# Designing a minibinder for 1,4-dihydroxy-2-naphthoyl-CoA hydrolase

Target, from Ignavibacteriota: MFTIKRKINFFDCDPAGIIFYSRIFEFCHSAYEEMISSFQIKENYWKNYDYVVPIIHSESEYVKPIKYGDEITINVQVSQLRDSSFELTYTIKKEKVLCSHAKTVHVFVDKKSWKKKEMYKDLKDGLKKHVI

Starting binder: MPTFNAKDFADLYKTLQKQLKALAKKDGDPNELHRAFIKAVQEIVDKPLPDGGKPVKIVVDFPL

Predicted complex (target, then binder):
Amino acid sequence: MFTIKRKINFFDCDPAGIIFYSRIFEFCHSAYEEMISSFQIKENYWKNYDYVVPIIHSESEYVKPIKYGDEITINVQVSQLRDSSFELTYTIKKEKVLCSHAKTVHVFVDKKSWKKKEMYKDLKDGLKKHVI
Amino acid sequence: MPTFNAKDFADLYKTLQKQLKALAKKDGDPNELHRAFIKAVQEIVDKPLPDGGKPVKIVVDFPL
Repeated sequence: MFTIKRKINFFDCDPAGIIFYSRIFEFCHSAYEEMISSFQIKENYWKNYDYVVPIIHSESEYVKPIKYGDEITINVQVSQLRDSSFELTYTIKKEKVLCSHAKTVHVFVDKKSWKKKEMYKDLKDGLKKHVI
Repeated sequence: MPTFNAKDFADLYKTLQKQLKALAKKDGDPNELHRAFIKAVQEIVDKPLPDGGKPVKIVVDFPL
């Protein structure tokens, strides 16, 4: 499980001090970026000539409000790991209270052919560390 | 619980798919287009969850 913490700033919120959903999604994506960074992948995962790893599906569920000044914990887990794809789950908690959760499906795609191909070992090995 | 589906943005979705494929042939960042599309859908439905408000679910499909 990969974990980050964030404090909610005034600029993350509407005038009533409640966070925008789009900010929560951006925090989830930032957690994904930090998790990938921890794998120390040889090439630039986000920009290279060989592959791309697009998100083809997401689900976000906003259950409880998150407010200005709250500290949230974002937990990232790999809920499915396949040869050419993986699924991430995100839980967003204030203390121990679930406020939001999300799911994203990622596909490993060859840039030239625009077809799925098997993920390289360094990516697979990194993802295996966070499998449920 | 209300559920919002990205199919309601079919023309935007098709346009982003074309741009993603074109960027994959150039040194662009196709991951930014996927992230930007998902964020744009989140922003369209984006309103604060009020005290006592119902949970909201957002579903986005962006297939290859």

All structures and outcomes here are computed rather than measured, and real binding may differ.

## F to L at position 62

Is this candidate worth synthesizing for tighter binding?

Probably not; predicted binding is essentially unchanged. In the binder's final loop, both side chains rest against target I56 and share a backbone hydrogen bond with it, so the aromatic ring seems dispensable. The starting design remains the parent.

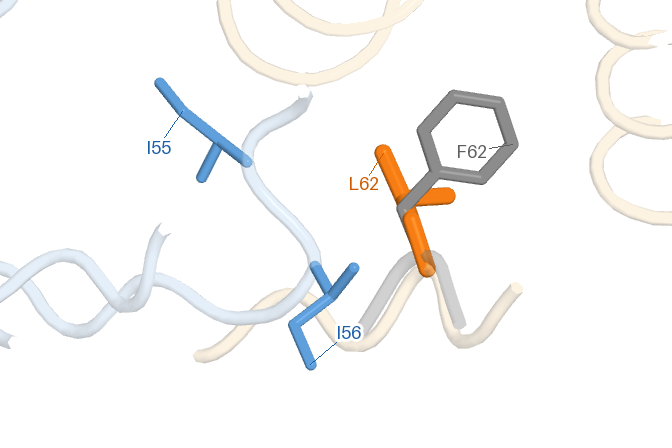
F to L at position 62 beside target I55 and I56, with the old side chain gray, the new one orange and target residues blue. The close-ups each come from a single predicted structure, whose polar contacts are dashed; the description keeps to bonds found in a majority of the models.

## L to Y at position 49, D to F at position 51, F to L at position 62

Is the effect on affinity positive, negative or null?

Positive, the prediction says, and this candidate becomes the parent. In the binder's middle loop, Y49 keeps contact with target K64 and P65, trades Y21 for Y62, and hydrogen-bonds to the V63 backbone, which a leucine side chain cannot do. F51 gives up a salt bridge to target K67 and finds no steady partner. L62 keeps its backbone bond. The tyrosine is a plausible contributor, but its effect is not isolated.

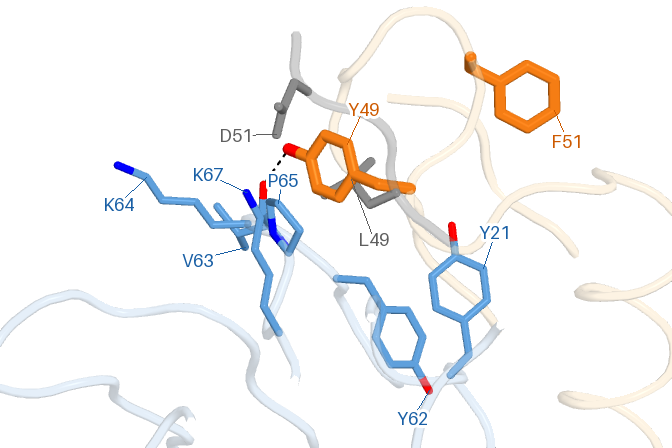
L to Y at position 49 and D to F at position 51, with target Y21, Y62 to P65, and K67.

## R to Q at position 35, L to Y at position 62, P to E at position 63

Would these replacements compromise the binder's hold?

Yes, severely, in a prediction that no longer places the binder reliably. In the parent, R35 in the second helix lies against target F25 and E26, while L62 bonds to the I56 backbone and P63 grazes that residue. Shortening the arginine or loosening the proline-stiffened tail could each be responsible.

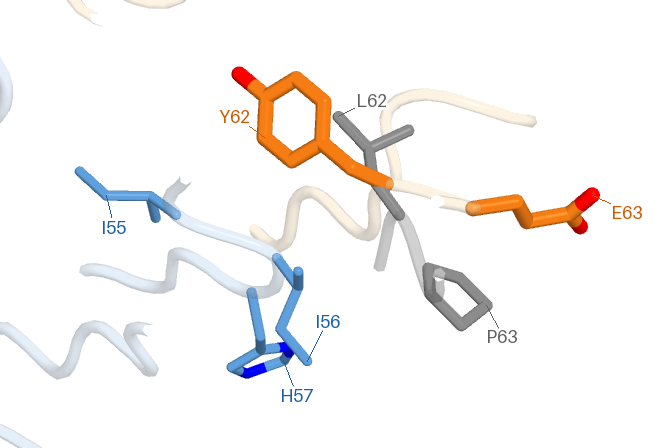
L to Y at position 62 and P to E at position 63, near target I55, I56 and H57.

## F to M at position 37

Is binding lower or higher after this replacement?

Predicted binding is much higher, making this the new parent. F37, in the second helix, has no steady target contact, whereas M37 reaches target I55. The binder shifts: its L23 meets target P54 and W114, and its H34 hydrogen-bonds to target H29, though a few other contacts go. Flexible methionine may fit this hydrophobic patch better than a rigid ring.

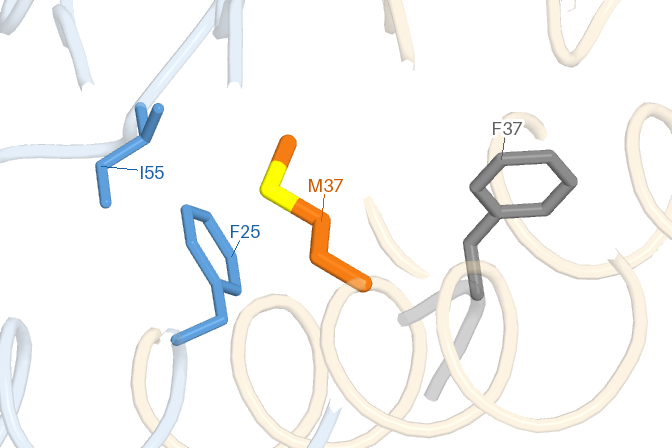
F to M at position 37 near target F25 and I55, with the old binder laid onto the new pose.

## G to T at position 52

Should I worry that this might wreck binding?

Yes, binding is predicted to worsen sharply, with no dependable placement. Binder G52 only brushes target I18, so contacts explain little. The loop may need a backbone shape that glycine adopts easily and threonine resists.

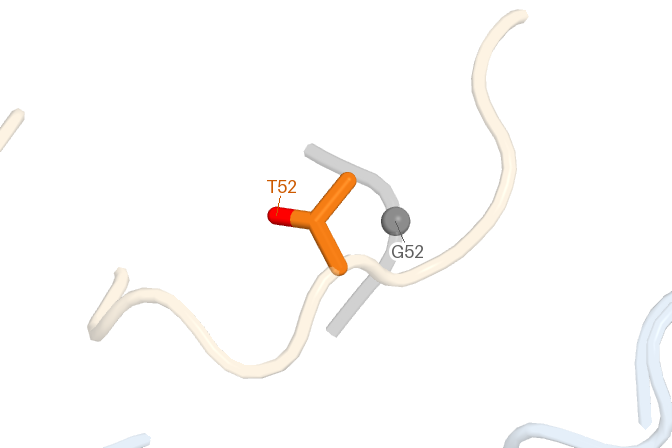
G to T at position 52, laid onto the parent's pose, with no target residue close enough to draw.

## V to I at position 56

Is this candidate worth making for a tighter grip?

No, it probably binds far worse. Both versions of this binder strand residue touch target Y21 and Y62 and pair with the Y62 backbone. However, the binder shifts, and its L23 leaves target P54 and W114. The extra carbon may be enough to disturb a snug fit.

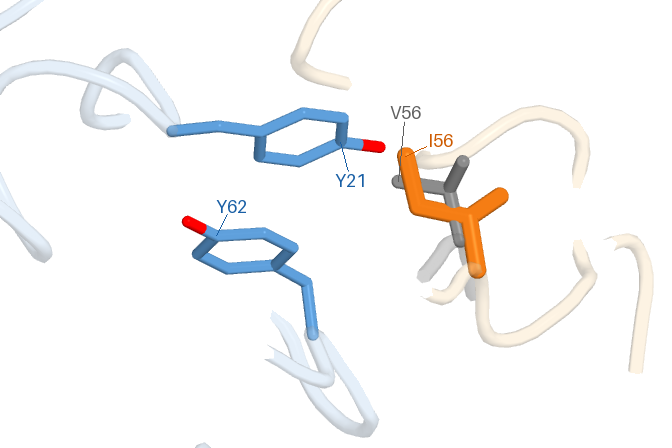
V to I at position 56, with target Y21 and Y62.

## A to G at position 24, F to P at position 51, V to I at position 56

Which way do these replacements move affinity?

The computed effect is strongly negative. Without its methyl group, position 24 in the first helix scarcely reaches target W114. P51, like F51, has no steady partner. I56 keeps its local contacts, but binder L23 again loses its own. The isoleucine is damaging alone, so the other two cannot be judged.

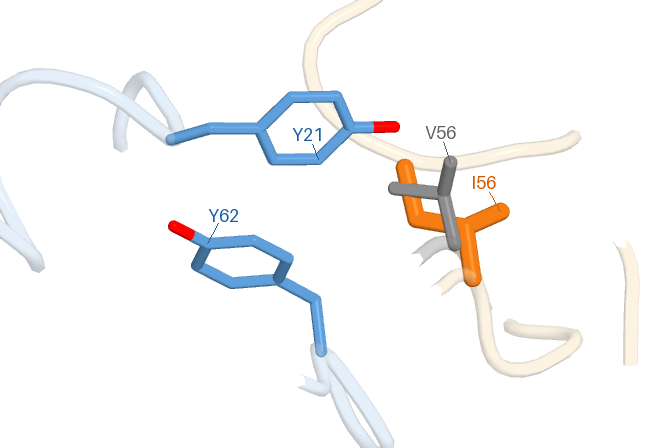
V to I at position 56 in this combination, with target Y21 and Y62.

## Q to Y at position 42, K to V at position 54, D to H at position 61

Would this set weaken the hold on the target?

Yes, it is expected to weaken greatly, and the binder's position becomes uncertain. In the parent, Q42 skims target S22, K54 makes a backbone hydrogen bond with target Y21, and D61 hydrogen-bonds to target H57. Added bulk at 42 or loss of the aspartate's bond could matter, but neither is tested alone.

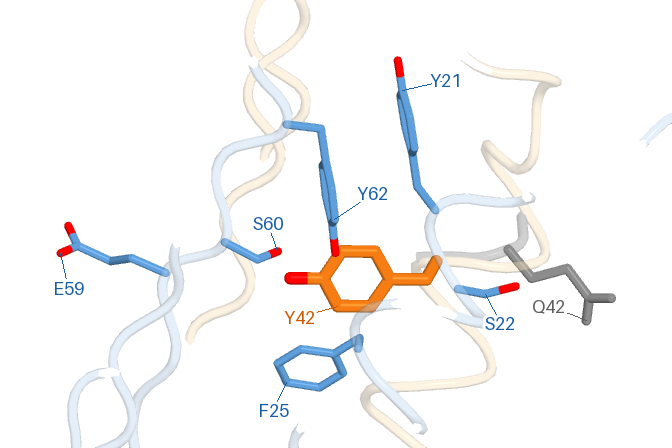
Q to Y at position 42, laid onto the parent's pose, near target Y21, S22, F25 and Y62.

## A to M at position 24, V to Q at position 60, L to I at position 62

Does binding end up lower or higher?

Far lower by prediction, with no reliable binding arrangement. The parent's A24 touches target W114, while V60 and L62 pair with the backbones of target S58 and I56. Methionine might crowd the tryptophan, or the other replacements might unsettle the strand pairing.

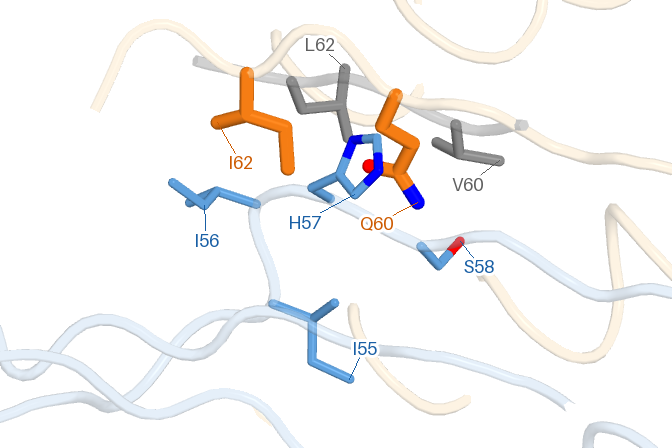
V to Q at position 60 and L to I at position 62, laid onto the parent's pose, beside target I55 to S58.

## D to S at position 29, F to P at position 51

Is there reason to fear for binding here?

Yes, a large loss is predicted. Binder loop position 29 only grazes target W46 before and after, and position 51 still lacks a steady contact. The binder nevertheless shifts, losing the contacts of L23 and the hydrogen bond from H34 to target H29. Altered loop shape is a possible cause.

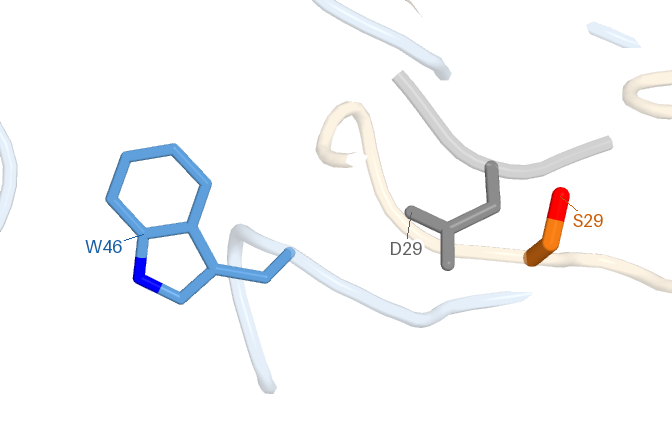
D to S at position 29, near target W46.

## F to P at position 51, V to I at position 56, V to I at position 59

Does this candidate merit synthesis as a tighter binder?

No, its modelled binding is much worse. All three positions keep their contact patterns, with 59 only skimming target H57 to E59. Elsewhere, binder V41 loses target Y62, and binder Y49 leaves target D14 and P15. I56 alone could account for the decline.

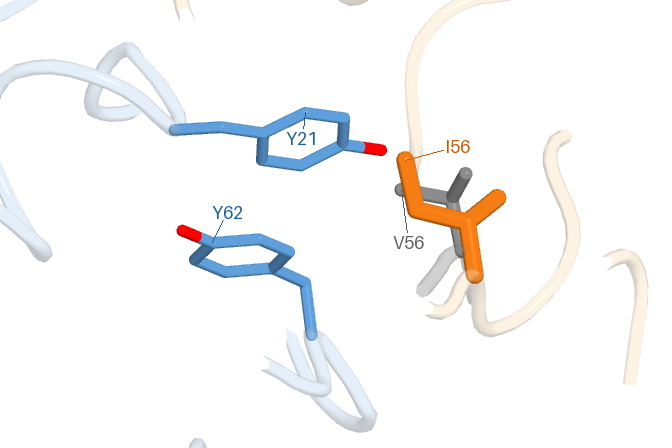
V to I at position 56 in this candidate, beside target Y21 and Y62.

## N to D at position 31, Q to E at position 42, G to I at position 53

Is the effect on affinity favorable, unfavorable or null?

Strongly unfavorable in the prediction, which cannot settle the binder in place. The parent's N31 hydrogen-bonds to target H29, Q42 grazes target S22, and G53 lies near target I18, Y21 and P65. Two new negative charges near target E26 might be repelled, or isoleucine might strain the loop.

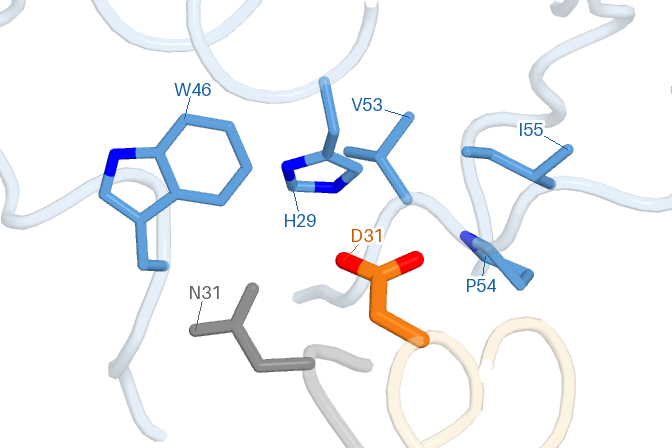
N to D at position 31, with target H29, W46 and V53 to I55.

## I to L at position 58

Would this replacement loosen the binder's hold?

Yes, predicted binding falls steeply and the placement is no longer trustworthy. Binder I58 pairs with the backbone of target S60. Leucine is the same size but branches farther from the backbone, so it may support the strand less well.

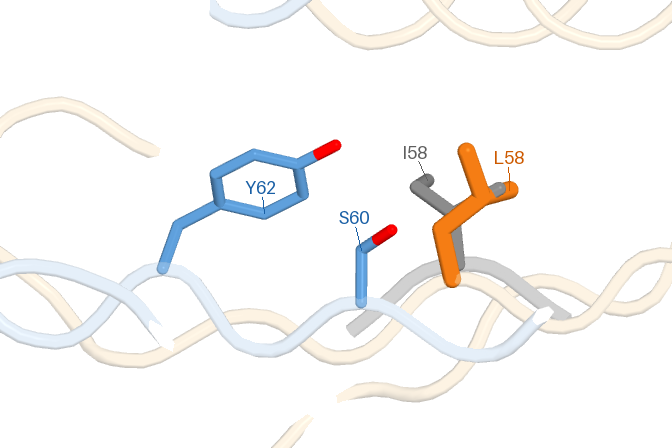
I to L at position 58, with target S60 and Y62.

## G to T at position 52, V to I at position 56

Is binding weaker or stronger with this pair?

Much weaker, as computed, with no convincing placement. The pair alters the binder's loop near target I18 and its strand against target Y21 and Y62. Each replacement is harmful alone, and neither rescues the other.

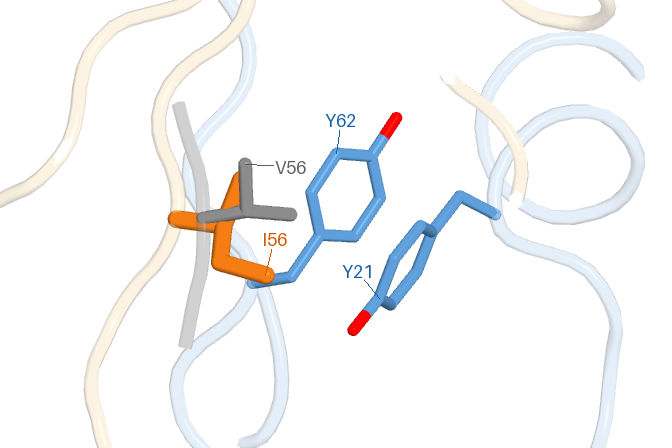
V to I at position 56 in this pair, with target Y21 and Y62.

## P to T at position 30, V to A at position 45

Should I be worried about these two replacements?

No, they are predicted to enhance binding, and this candidate becomes the parent. At opposite ends of the second helix, T30 still brushes target W46, V52 and V53, and A45 still touches target Y21. Binder L20 and L64 gain contact with target W114, and binder H34 with target I55. The helix may settle more comfortably, but neither replacement can be credited alone.

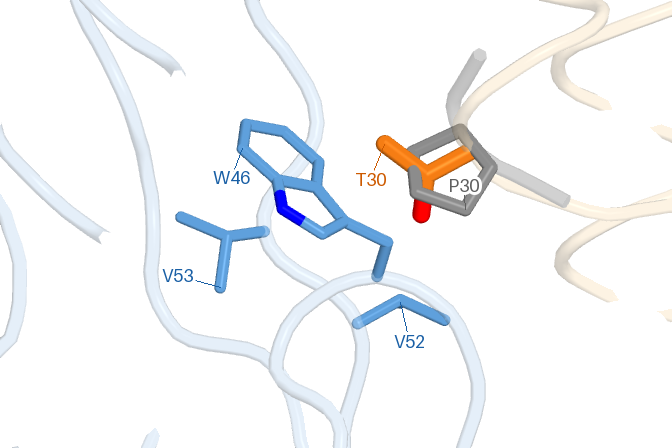
P to T at position 30, near target W46, V52 and V53.

## I to A at position 38

Is this one worth synthesizing to improve affinity?

No, it is expected to bind far worse. In the middle of the binder's second helix, I38 covers target F25 and E26, while alanine reaches only F25. New contacts from binder T30 and N31 apparently cannot make up for the lost hydrophobic bulk.

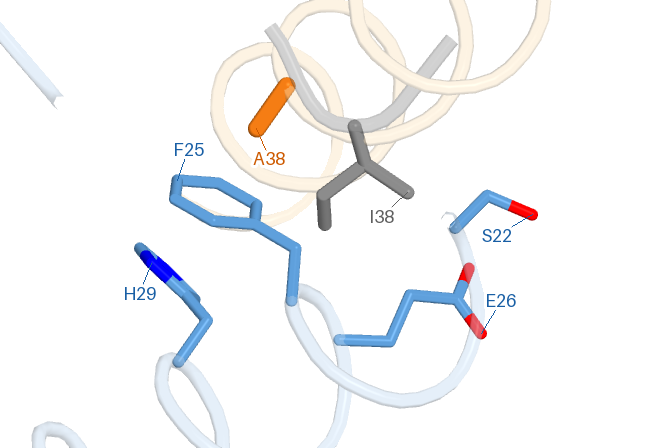
I to A at position 38, with target S22, F25, E26 and H29.

## Q to R at position 42

Is this replacement positive, negative or null for affinity?

Markedly negative, according to the prediction. Binder Q42 rests against target S22, which arginine hardly touches, and nearby binder V41 loses target Y21 and Y62. The long, charged side chain seems to fit poorly here.

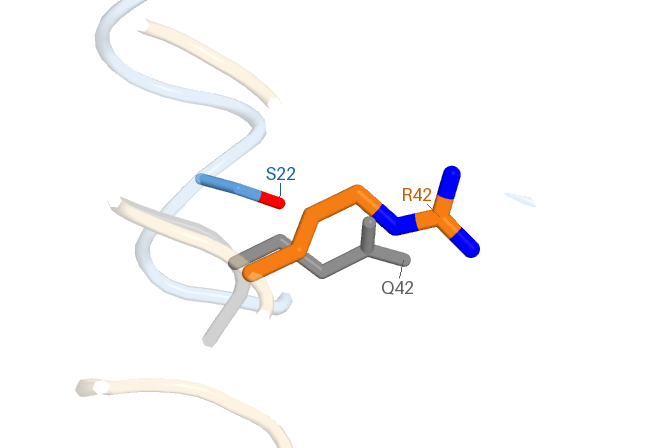
Q to R at position 42, beside target S22.

## What the target wants from a binder

The best design carries T30, M37, A45, Y49, F51 and L62, and is predicted to bind far better than the start, with a confidently modelled interface.

Its sequence is: MPTFNAKDFADLYKTLQKQLKALAKKDGDTNELHRAMIKAVQEIADKPYPFGGKPVKIVVDLPL

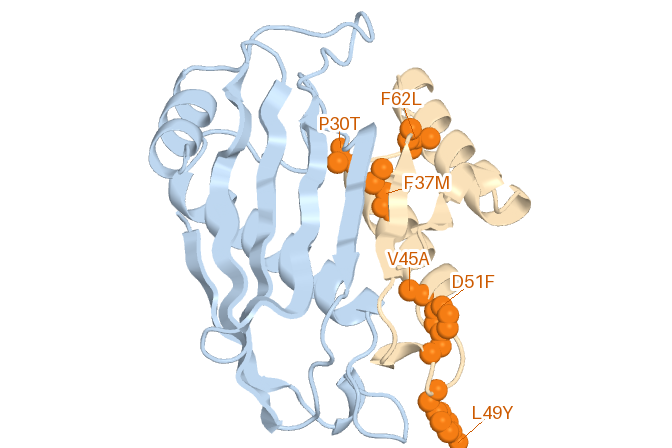
The final complex, with the target pale blue, the binder pale orange and side chains that differ from the start as orange spheres.

The predictions favor a binder strand whose positions 56, 58, 60 and 62 pair with the backbones of target Y62, S60, S58 and I56. Valine is preferred over isoleucine at 56, and isoleucine over leucine at 58, while 62 accepts leucine or phenylalanine. Binder K57 adds salt bridges to target E59 and E61, and binder D61 a hydrogen bond to target H57.

On the helices, they favor flexible, hydrophobic M37 against target I55, bulky I38 over target F25, and neutral Q42 beside target S22. Nonpolar binder residues 20, 23, 24 and 64 gather around target W114, and V41 and A45 meet target Y21. Hydrogen bonds from binder H34 to target H29, and from binder D46 to target Y21 and S22, support this packing.

The predictions argue against replacing G52 with threonine, trimming 38 to alanine or putting arginine at 42. Even conservative replacements in the strand can carry a large predicted cost.